Mutating a minibinder against a Flavobacteriales helical bundle

The target is a four-helix bundle protein from Flavobacteriales, possibly one domain of a longer chain. Its site spans helices and adjoining loops, mixing hydrophobic side chains with polar and charged ones.

Target sequence: MIISVKLAPETLFLVHKVLLDEIQTKPADTRAKKALKSILIELFNVFVKKCISYGNSPNGRSRTVNLKYYQADKLCDILCSLLQSASFGMNEYNKLDMLKNELHQKLL

Starting binder, 80 residues: MKEKKAEKVFLRLASKNKEELKSLLKEVEKPLEKIEEIIKNEEEQEEDKEEFAKQLILMAEVFEEYAKFLKELLEELENE

In silico complex, binder last:
């Protein structure tokens, strides 16, 4: 099952930043944690490709990101946790919160 | 201390060897160089396009952090 979201450039790059930080702060020193981190890396690679593609032709248009159900679920969890604890500017918070809510609805 | 294990797992799960990481770094550096030149030129202009400039600055920060991460991974592989 594929979950699709259409992301404005700022949101696309904010997610890239969030996921890279998550990869660097979550150790994977057990077999179970390595399995969970592999999902995170797959999710990150989706955003890497989209961001590089946008960066080569930055035209201001939104990009569709297609996620497997478990990737969308992981992203939603990350955003939920981050929005409760991290300090963002109002604009960035709203964009990530809108994405989190969209993901939550589509995962029902 | 445990960062070396996490880095090795990341490299395997990213499915990248040294040559693939170097290629990916070049792919990131190309748009980054273009974006930085645009930002430099816009800093010399009037403030009419502040939202676009803010987006370009975010893009540059994101690509710079990723390139730094890739360079650190490459350095670790070369020291093994």
């Amino acid at each position: 099952m594929i979950i699709s979201v259409k992301l404005a450039p700022e949101t696309l790059f904010l997610v890239h930043k969030v996921l890279l930080d998550e990869i660097q702060t979550k150790p994977a020193d057990t077999r179970a944690k390595k399995a969970l981190k592999s999902i995170l890396i797959e999710l990150f690679n989706v955003f890497v490709k989209k961001c590089i593609s946008y960066g080569n032709s930055p035209n201001g248009r939104s990009r569709t990101v297609n996620l497997k159900y478990y990737q969308a679920d992981k992203l939603c969890d990350i955003l939920c946790s981050l929005l409760q604890s991290a300090s963002f500017g109002m604009n960035e918070y709203n964009k990530l919160d809108m994405l989190k809510n969209e993901l939550h609805q589509k995962l029902l | 201390m445990k960062e070396k294990k996490a880095e090795k797992v990341f490299l395997r799960l990213a499915s990248k060897n040294k040559e693939e990481l170097k290629s990916l770094l070049k792919e990131v550096e190309k748009p980054l160089e273009k974006i930085e030149e645009i930002i430099k030129n816009e800093e010399e202009q009037e403030e009419d396009k502040e939202e676009f400039a803010k987006q370009l600055i975010l893009m540059a920060e994101v690509f710079e952090e990723y390139a730094k991460f890739l360079k650190e991974l490459l350095e670790e592989l070369e020291n093994e």

Every structure and binding outcome here is computed, and none is measured.

The binder initially docks mainly through helix 3, against target residues including Phe13, His16, Leu20, Phe44 and Val48, while helix 2 meets target Ile52 and Gly55. Each trial mutates the best design so far, called the reference. Mutated residues always belong to the binder, and the residues they touch to the target.

1. What does Val9Glu/Met59Ile/Tyr66His do? Val9 in helix 1 has no steady contact. In helix 3, Met59 rests on Phe13 and Tyr54, and Tyr66 on His16, Leu20, Phe44 and Val48. Result: The variant scores far below the starting design, with no reliable docking. Histidine may cover Tyr66's largely hydrophobic patch poorly, though any of the mutations could contribute.

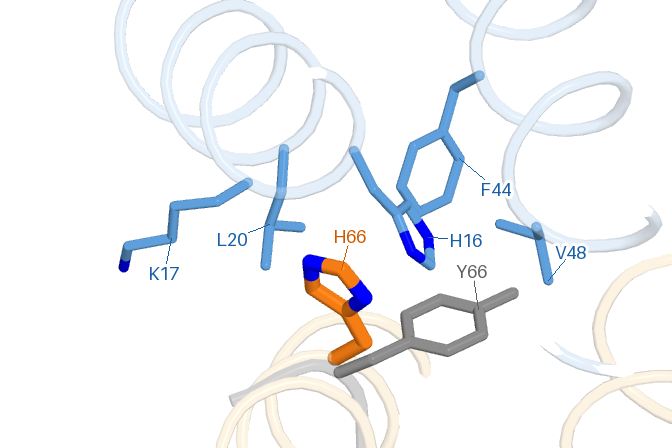
Tyr66His beside target His16, Leu20, Phe44 and Val48, with the old side chain gray, the new one orange and target residues blue. The close-ups each come from a single predicted structure, whose polar contacts are dashed; the text counts only contacts that most of the models share.

2. How does Phe10Val/Leu58Phe/Met59Asp fare? Phe10 in helix 1 grazes Ile23, Leu58 in helix 3 meets Glu10, Phe13 and Leu14, and Met59 meets Phe13 and Tyr54. Result: Predicted affinity is much lower, and the binder's placement is uncertain. Burying aspartate against aromatic rings is one plausible cost.

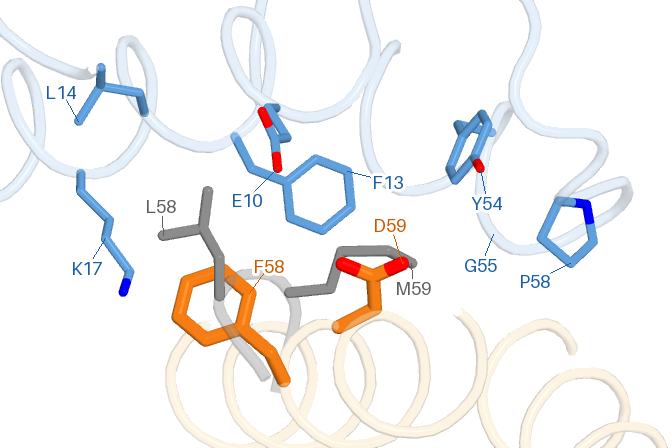
Leu58Phe/Met59Asp near target Glu10, Phe13, Leu14 and Tyr54.

3. What about Val9Glu/Met59Ile alone? Val9 lacks a steady partner, and Met59 lies against Phe13 and Tyr54. Result: This pair is predicted to bind more tightly and becomes the reference. Glu9 forms a salt bridge with Lys37, touches Ala28 and hydrogen-bonds to its backbone, while Ile59 keeps methionine's partners. Binder Ala6 and Leu13 gain contacts, although Leu58 leaves Phe13. Anchoring helix 1 probably helps, but the two mutations are not separated. The comparison does identify Tyr66His as the damaging change in trial 1.

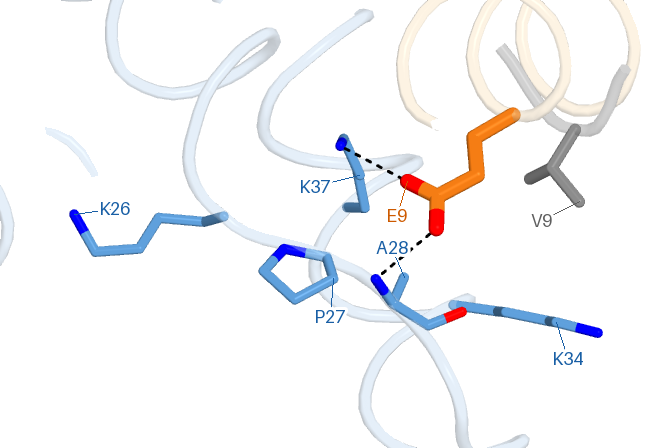
Val9Glu beside target Pro27, Ala28, Lys34 and Lys37.

4. What follows from Leu58Val/Tyr66Thr? Leu58 now touches Glu10 and Leu14, and Tyr66 covers His16, Leu20, Phe44 and Val48. Result: Predicted affinity is about the same, so the reference stays. Val58 loses steady contact, and Thr66 keeps only His16, with a hydrogen bond. The binder shifts: Glu9 leaves target Ala28, while Phe10 and Leu13 reach target Ala35, Ser38 and Ile39, which may compensate.

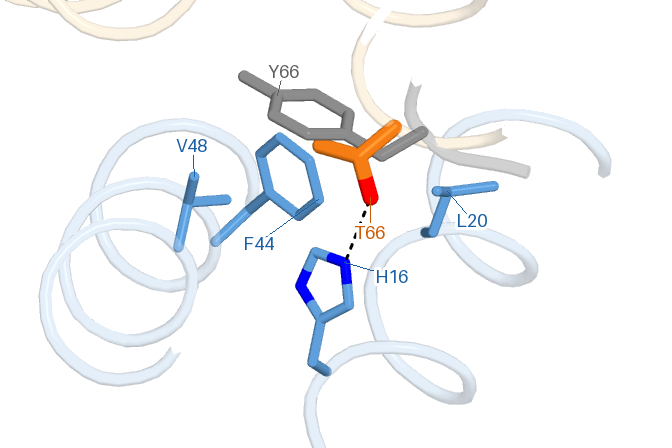
Tyr66Thr with target His16, Leu20, Phe44 and Val48.

5. How does Lys54Gln/Tyr66His compare? Lys54 in helix 3 has no steady partner, while Tyr66 sits on the patch around Leu20 and Phe44. Result: It is predicted to bind far more weakly. Gln54 makes no steady contact, and His66 keeps tyrosine's partners. Binder Glu65 gains a salt bridge to Lys17, but Glu9 loses its bridge to Lys37. Touching the same residues apparently does not guarantee an equally good fit.

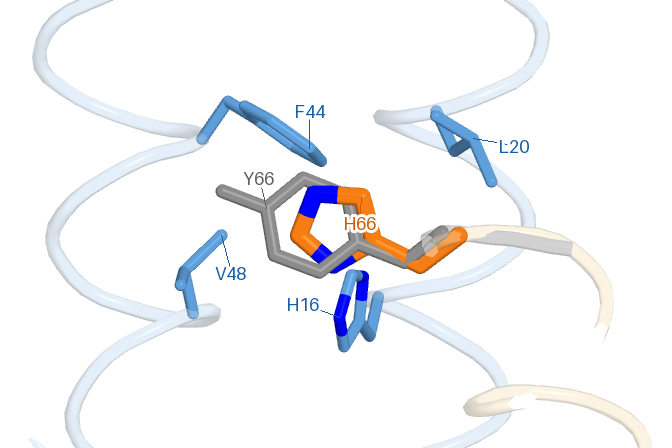
Tyr66His against target His16, Leu20, Phe44 and Val48.

6. Does Leu13Met/Leu58Ile change anything? Leu13 in helix 1 contacts Lys37 and Ile41, and Leu58 contacts Glu10 and Leu14. Result: The variant scores level with the reference and is not kept. The longer Met13 adds Lys34 and Ser38, while Ile58 loses steady contact and binder Glu27 leaves Ile52. Gains and losses may cancel.

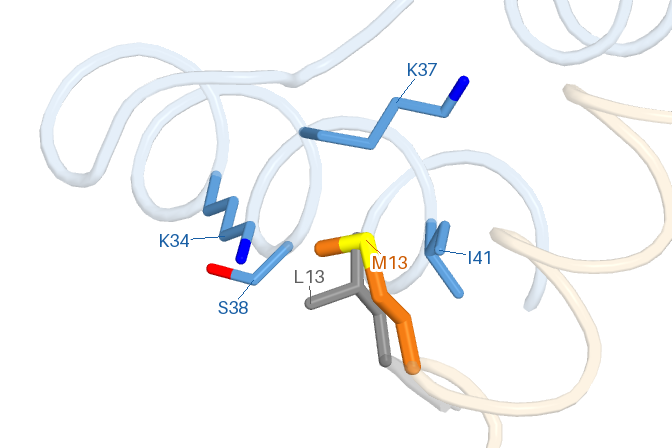
Leu13Met among target Lys34, Lys37, Ser38 and Ile41.

7. What happens with Glu9Arg/Tyr66Glu/Phe69Ile? Glu9 holds Ala28 and Lys37, Tyr66 covers its hydrophobic patch, and Phe69 in helix 3 meets Leu20 and Gln24. Result: Predicted affinity is far lower. The binder shifts, Arg9 has no steady partner, Glu66 only hydrogen-bonds to His16, and Ile69 keeps just Leu20. Reversing the charge that paired with Lys37 while removing two aromatic rings probably costs too much.

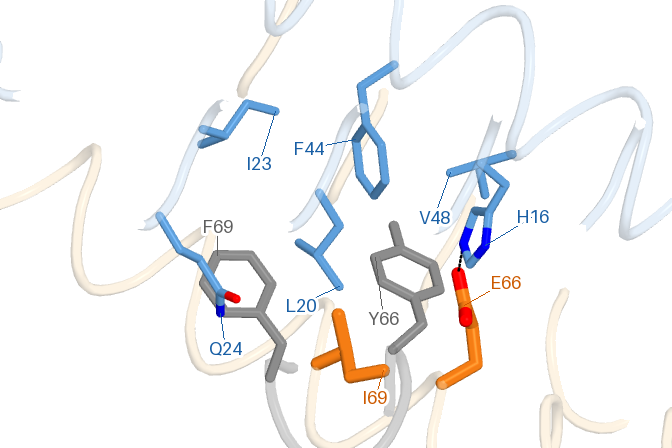
Tyr66Glu/Phe69Ile near target His16, Leu20, Gln24 and Phe44.

8. Where does Glu27Thr/Phe52Tyr lead? Glu27 in helix 2 leans on Ile52, and Phe52 in helix 3 brushes Pro58. Result: Predicted affinity is essentially unchanged, and the reference stands. Both replacements keep those contacts. Binder Lys34 gains a hydrogen bond to the Asn56 backbone and binder Ile35 reaches Pro58, without evident benefit.

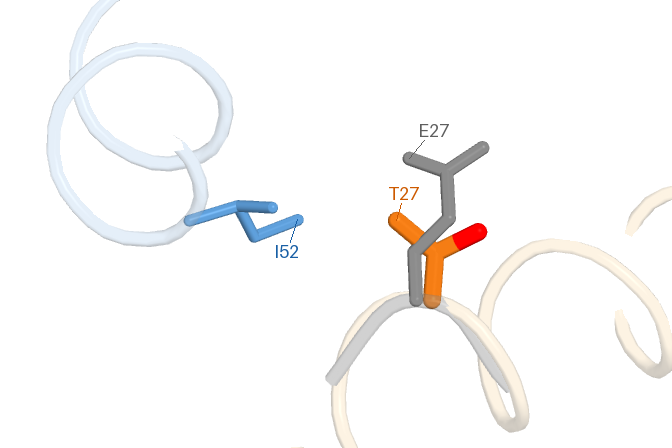
Glu27Thr next to target Ile52.

9. What is the effect of Ala6Ser/Phe63Trp/Phe69Lys? Ala6 in helix 1 touches Gln24, Phe63 in helix 3 sits among Phe13, Cys51, Ile52 and Gly55, and Phe69 meets Leu20 and Gln24. Result: The variant scores far below the reference and finds no dependable pose. Tryptophan may overfill Phe63's niche, and lysine may cover Leu20 poorly.

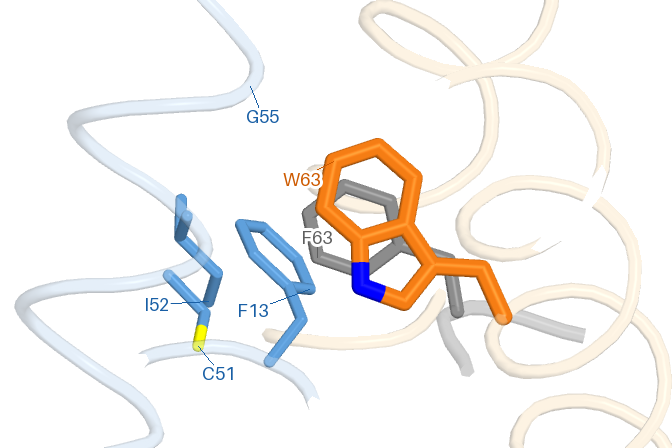
Phe63Trp laid onto the reference's pose, with target Phe13, Cys51, Ile52 and Gly55.

10. And Val28Ile/Leu58Glu/Phe63Tyr? Val28 in helix 2 touches Ile52, Leu58 touches Glu10 and Leu14, and Phe63 occupies its niche beside Phe13. Result: Much weaker binding is predicted, with no trustworthy placement. Glu58 could repel target Glu10, and Tyr63's hydroxyl may lack room, but neither is tested alone.

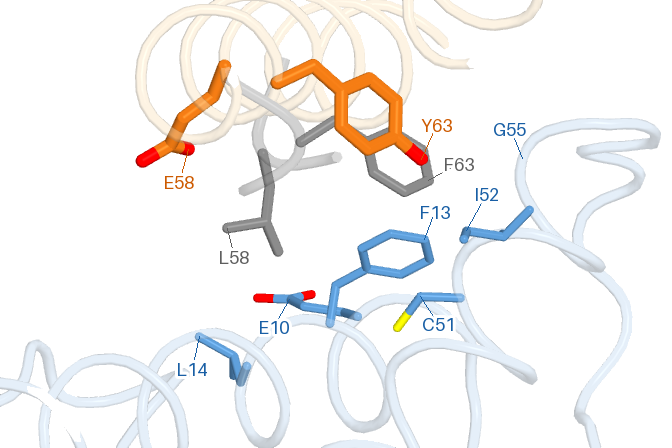
Phe63Tyr/Leu58Glu laid onto the reference's pose, near target Glu10, Phe13, Leu14 and Ile52.

11. What does Glu65Ser/Tyr66His bring? Glu65 in helix 3 skims Lys17 and Leu20, and Tyr66 lies on His16, Leu20, Phe44 and Val48. Result: Predicted affinity is much lower, and docking is unresolved. Given the earlier trials, His66 is the likelier cause.

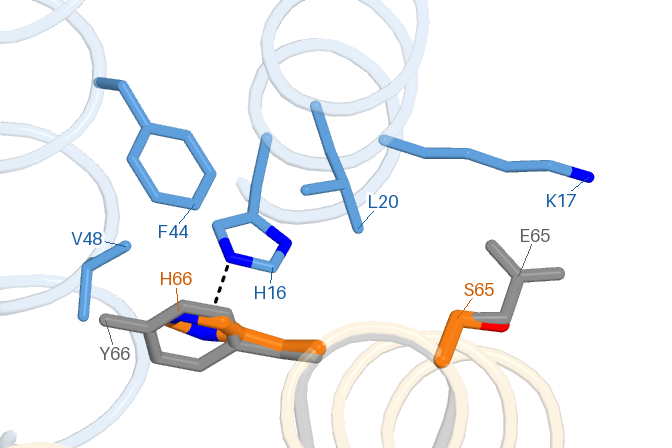
Tyr66His/Glu65Ser beside target His16, Lys17, Leu20 and Phe44.

12. How does Glu27Asp/Gln55His perform? Glu27 touches Ile52, while Gln55 in helix 3 rests on Pro9 and hydrogen-bonds to Tyr54. Result: It scores far below the reference, without a convincing pose. A rigid histidine ring may miss glutamine's hydrogen bond, though aspartate could also contribute.

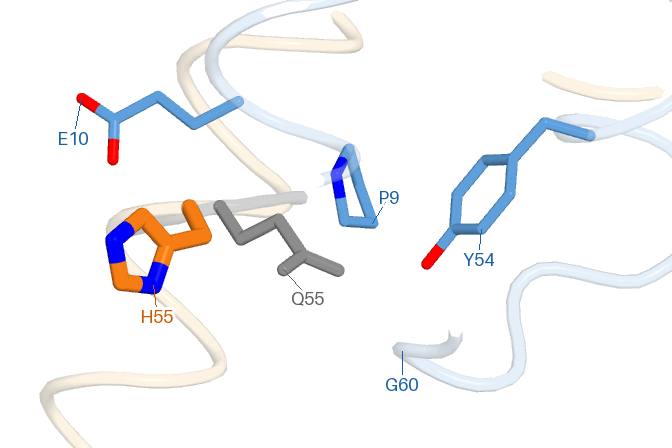
Gln55His laid onto the reference's pose, near target Pro9, Glu10 and Tyr54.

13. What comes of Lys16Thr/Phe52Met/Tyr66Ala? Lys16, in a loop, grazes Asn45, Phe52 grazes Pro58, and Tyr66 covers the patch around Phe44. Result: The variant is predicted to bind far more weakly and has no settled position. Alanine offers neither tyrosine's bulk nor threonine's hydrogen bond, which may explain the drop.

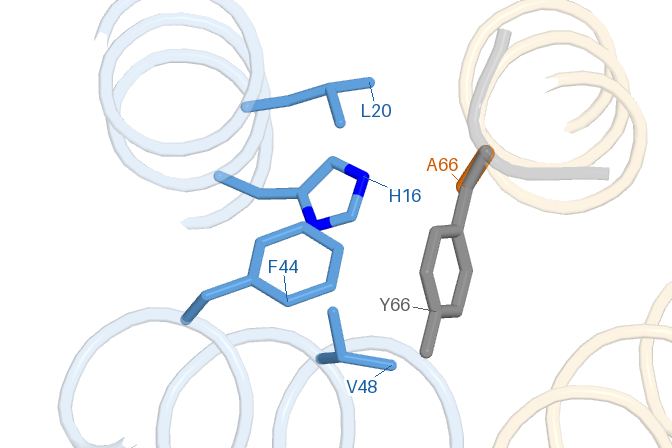
Tyr66Ala facing target His16, Leu20, Phe44 and Val48.

14. How does Ala6Ile/Phe10Tyr/Glu61Tyr fare? Ala6 touches Gln24, Phe10 now lies on Ile23 and Ile41, and Glu61 in helix 3 has no steady partner. Result: Predicted affinity is higher, making this the new reference. Ile6 keeps Gln24 and adds Pro27, Tyr10 retains both isoleucines, and Tyr61 lies against Lys17. Larger side chains probably extend the packing at the site's edges, though the credit cannot be divided.

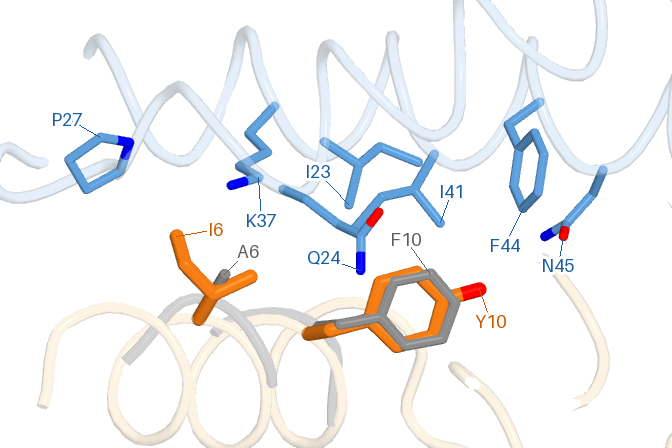
Phe10Tyr/Ala6Ile with target Ile23, Gln24, Pro27 and Ile41.

15. What does Leu24Lys/Lys34Arg/Tyr66Ser do? In helix 2, Leu24 brushes Val48 and Ile52, and Lys34 has no steady contact. Tyr66 still covers its patch. Result: The variant scores far below the reference, with uncertain docking. Serine gives up tyrosine's packing, and Lys24 brings charge near hydrophobic residues, so either could matter.

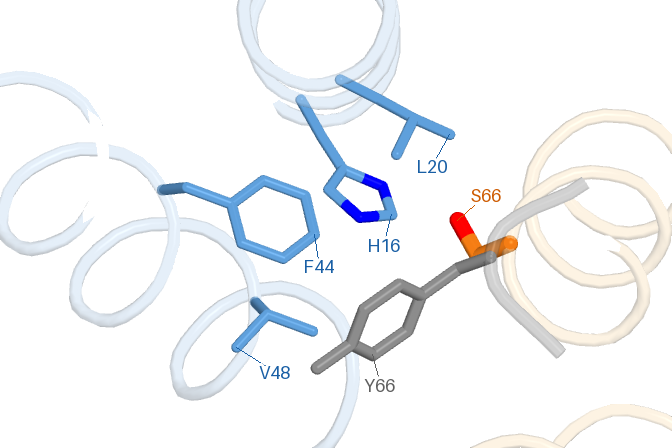
Tyr66Ser opposite target His16, Leu20, Phe44 and Val48.

16. What about Lys30Leu/Tyr61Glu? Lys30 in helix 2 lightly touches Asn56, and Tyr61 rests on Lys17. Result: Predicted affinity is far lower, and no clear pose emerges. Losing tyrosine's packing may contribute, but earlier references docked with Glu61, so the contacts do not fully explain this.

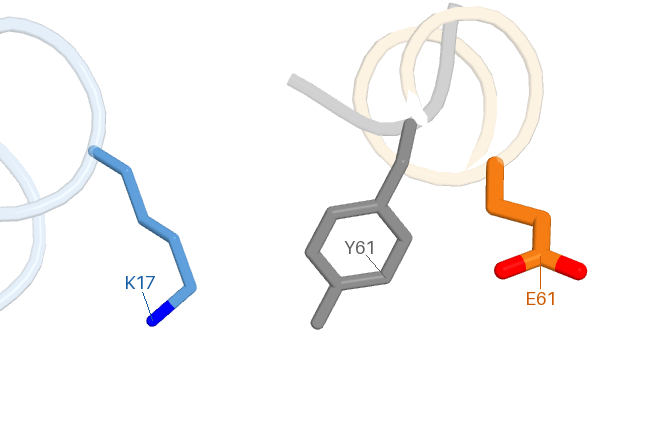
Tyr61Glu laid onto the reference's pose, beside target Lys17.

17. How does Ile6Ala/Tyr66His compare? Ile6 contacts Gln24 and Pro27, and Tyr66 contacts His16, Leu20, Phe44 and Val48. Result: It is predicted to bind much more weakly and cannot be placed reliably. Earlier references carried Ala6, so suspicion again falls on His66.

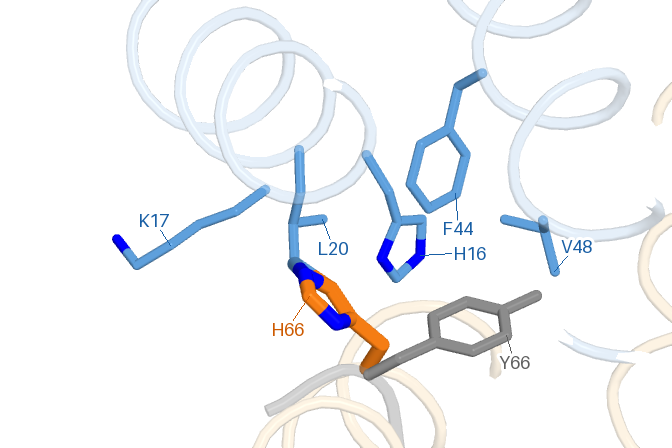
Tyr66His near target His16, Lys17, Leu20, Phe44 and Val48.

18. What happens with Ile35Tyr/Tyr61Gln/Phe69Met? Ile35 in helix 2 skims Gly55, Tyr61 meets Lys17, and Phe69 meets Leu20 and Gln24. Result: The variant scores far below the reference and lacks a credible pose. Removing two rings may weaken helix 3's packing, or Tyr35 may crowd its surroundings.

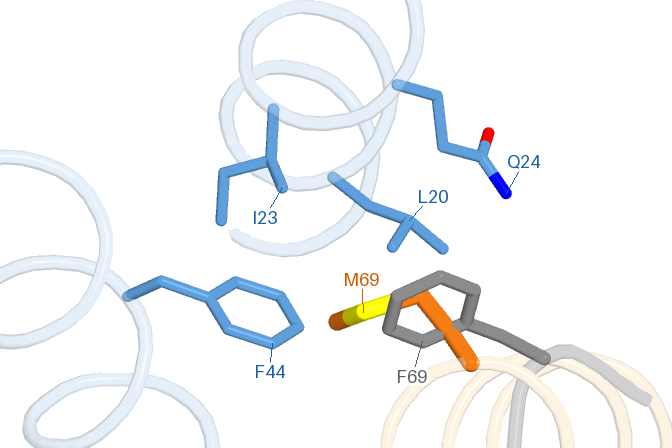
Phe69Met beside target Leu20, Ile23, Gln24 and Phe44.

19. What is the effect of Tyr10Phe/Arg12Glu? Tyr10 lies on Ile23 and Ile41, while Arg12 in helix 1 sits near the similarly charged Lys34. Result: Predicted affinity is lower, so the reference remains. Phe10 keeps both partners, and Glu12 makes no steady contact. Binder Ile6 and Glu9 lose their packing against Pro27, and Glu9 also against Lys37. Helix 1 may sit less snugly, outweighing any relief of repulsion.

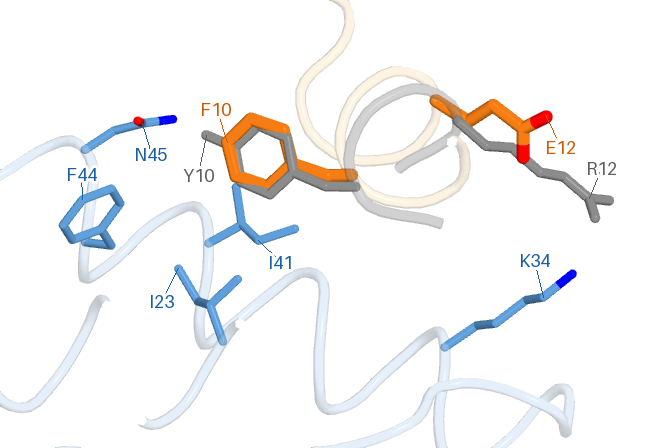
Tyr10Phe/Arg12Glu near target Ile23, Lys34 and Ile41.

The best design comes from trial 14 and carries Ala6Ile/Val9Glu/Phe10Tyr/Met59Ile/Glu61Tyr. Its predicted affinity is far higher than the starting design's, and its interface is modelled with confidence.

Final sequence: MKEKKIEKEYLRLASKNKEELKSLLKEVEKPLEKIEEIIKNEEEQEEDKEEFAKQLILIAYVFEEYAKFLKELLEELENE

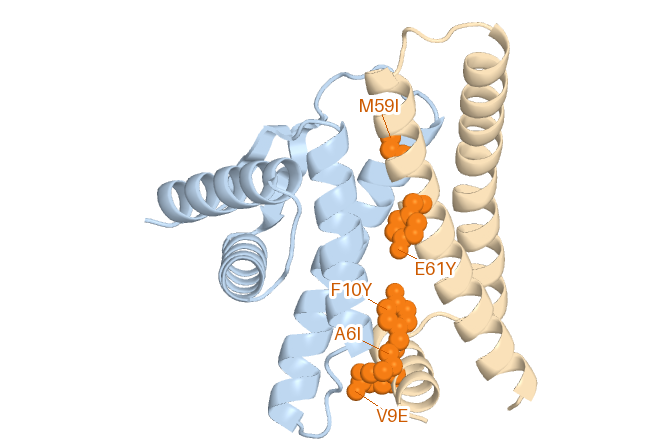
The final complex, with the target pale blue, the binder pale orange and side chains that differ from the start as orange spheres.

For this target, the predictions favor a hydrophobic face on binder helix 3: Ile59 and Val62 against target Phe13, Phe63 between target Phe13 and Ile52, Tyr66 over target Leu20, Phe44 and Val48, and Phe69 beside target Leu20. At the edges, they favor binder Gln55 hydrogen-bonding to target Tyr54, and Tyr61 against target Lys17. On helix 1, they favor an acidic residue at position 9 for target Lys37 and the Ala28 backbone, with Ile6 reaching target Pro27 and Tyr10 covering target Ile23 and Ile41.

The clearest thing to avoid is histidine at binder position 66. Of the replacements there, only threonine holds level, alongside Val58 and in a shifted pose. Larger rings at 63, charges at 58 or 59, arginine at 9 and loss of the ring at 69 also look unfavorable, although each appears only alongside other mutations.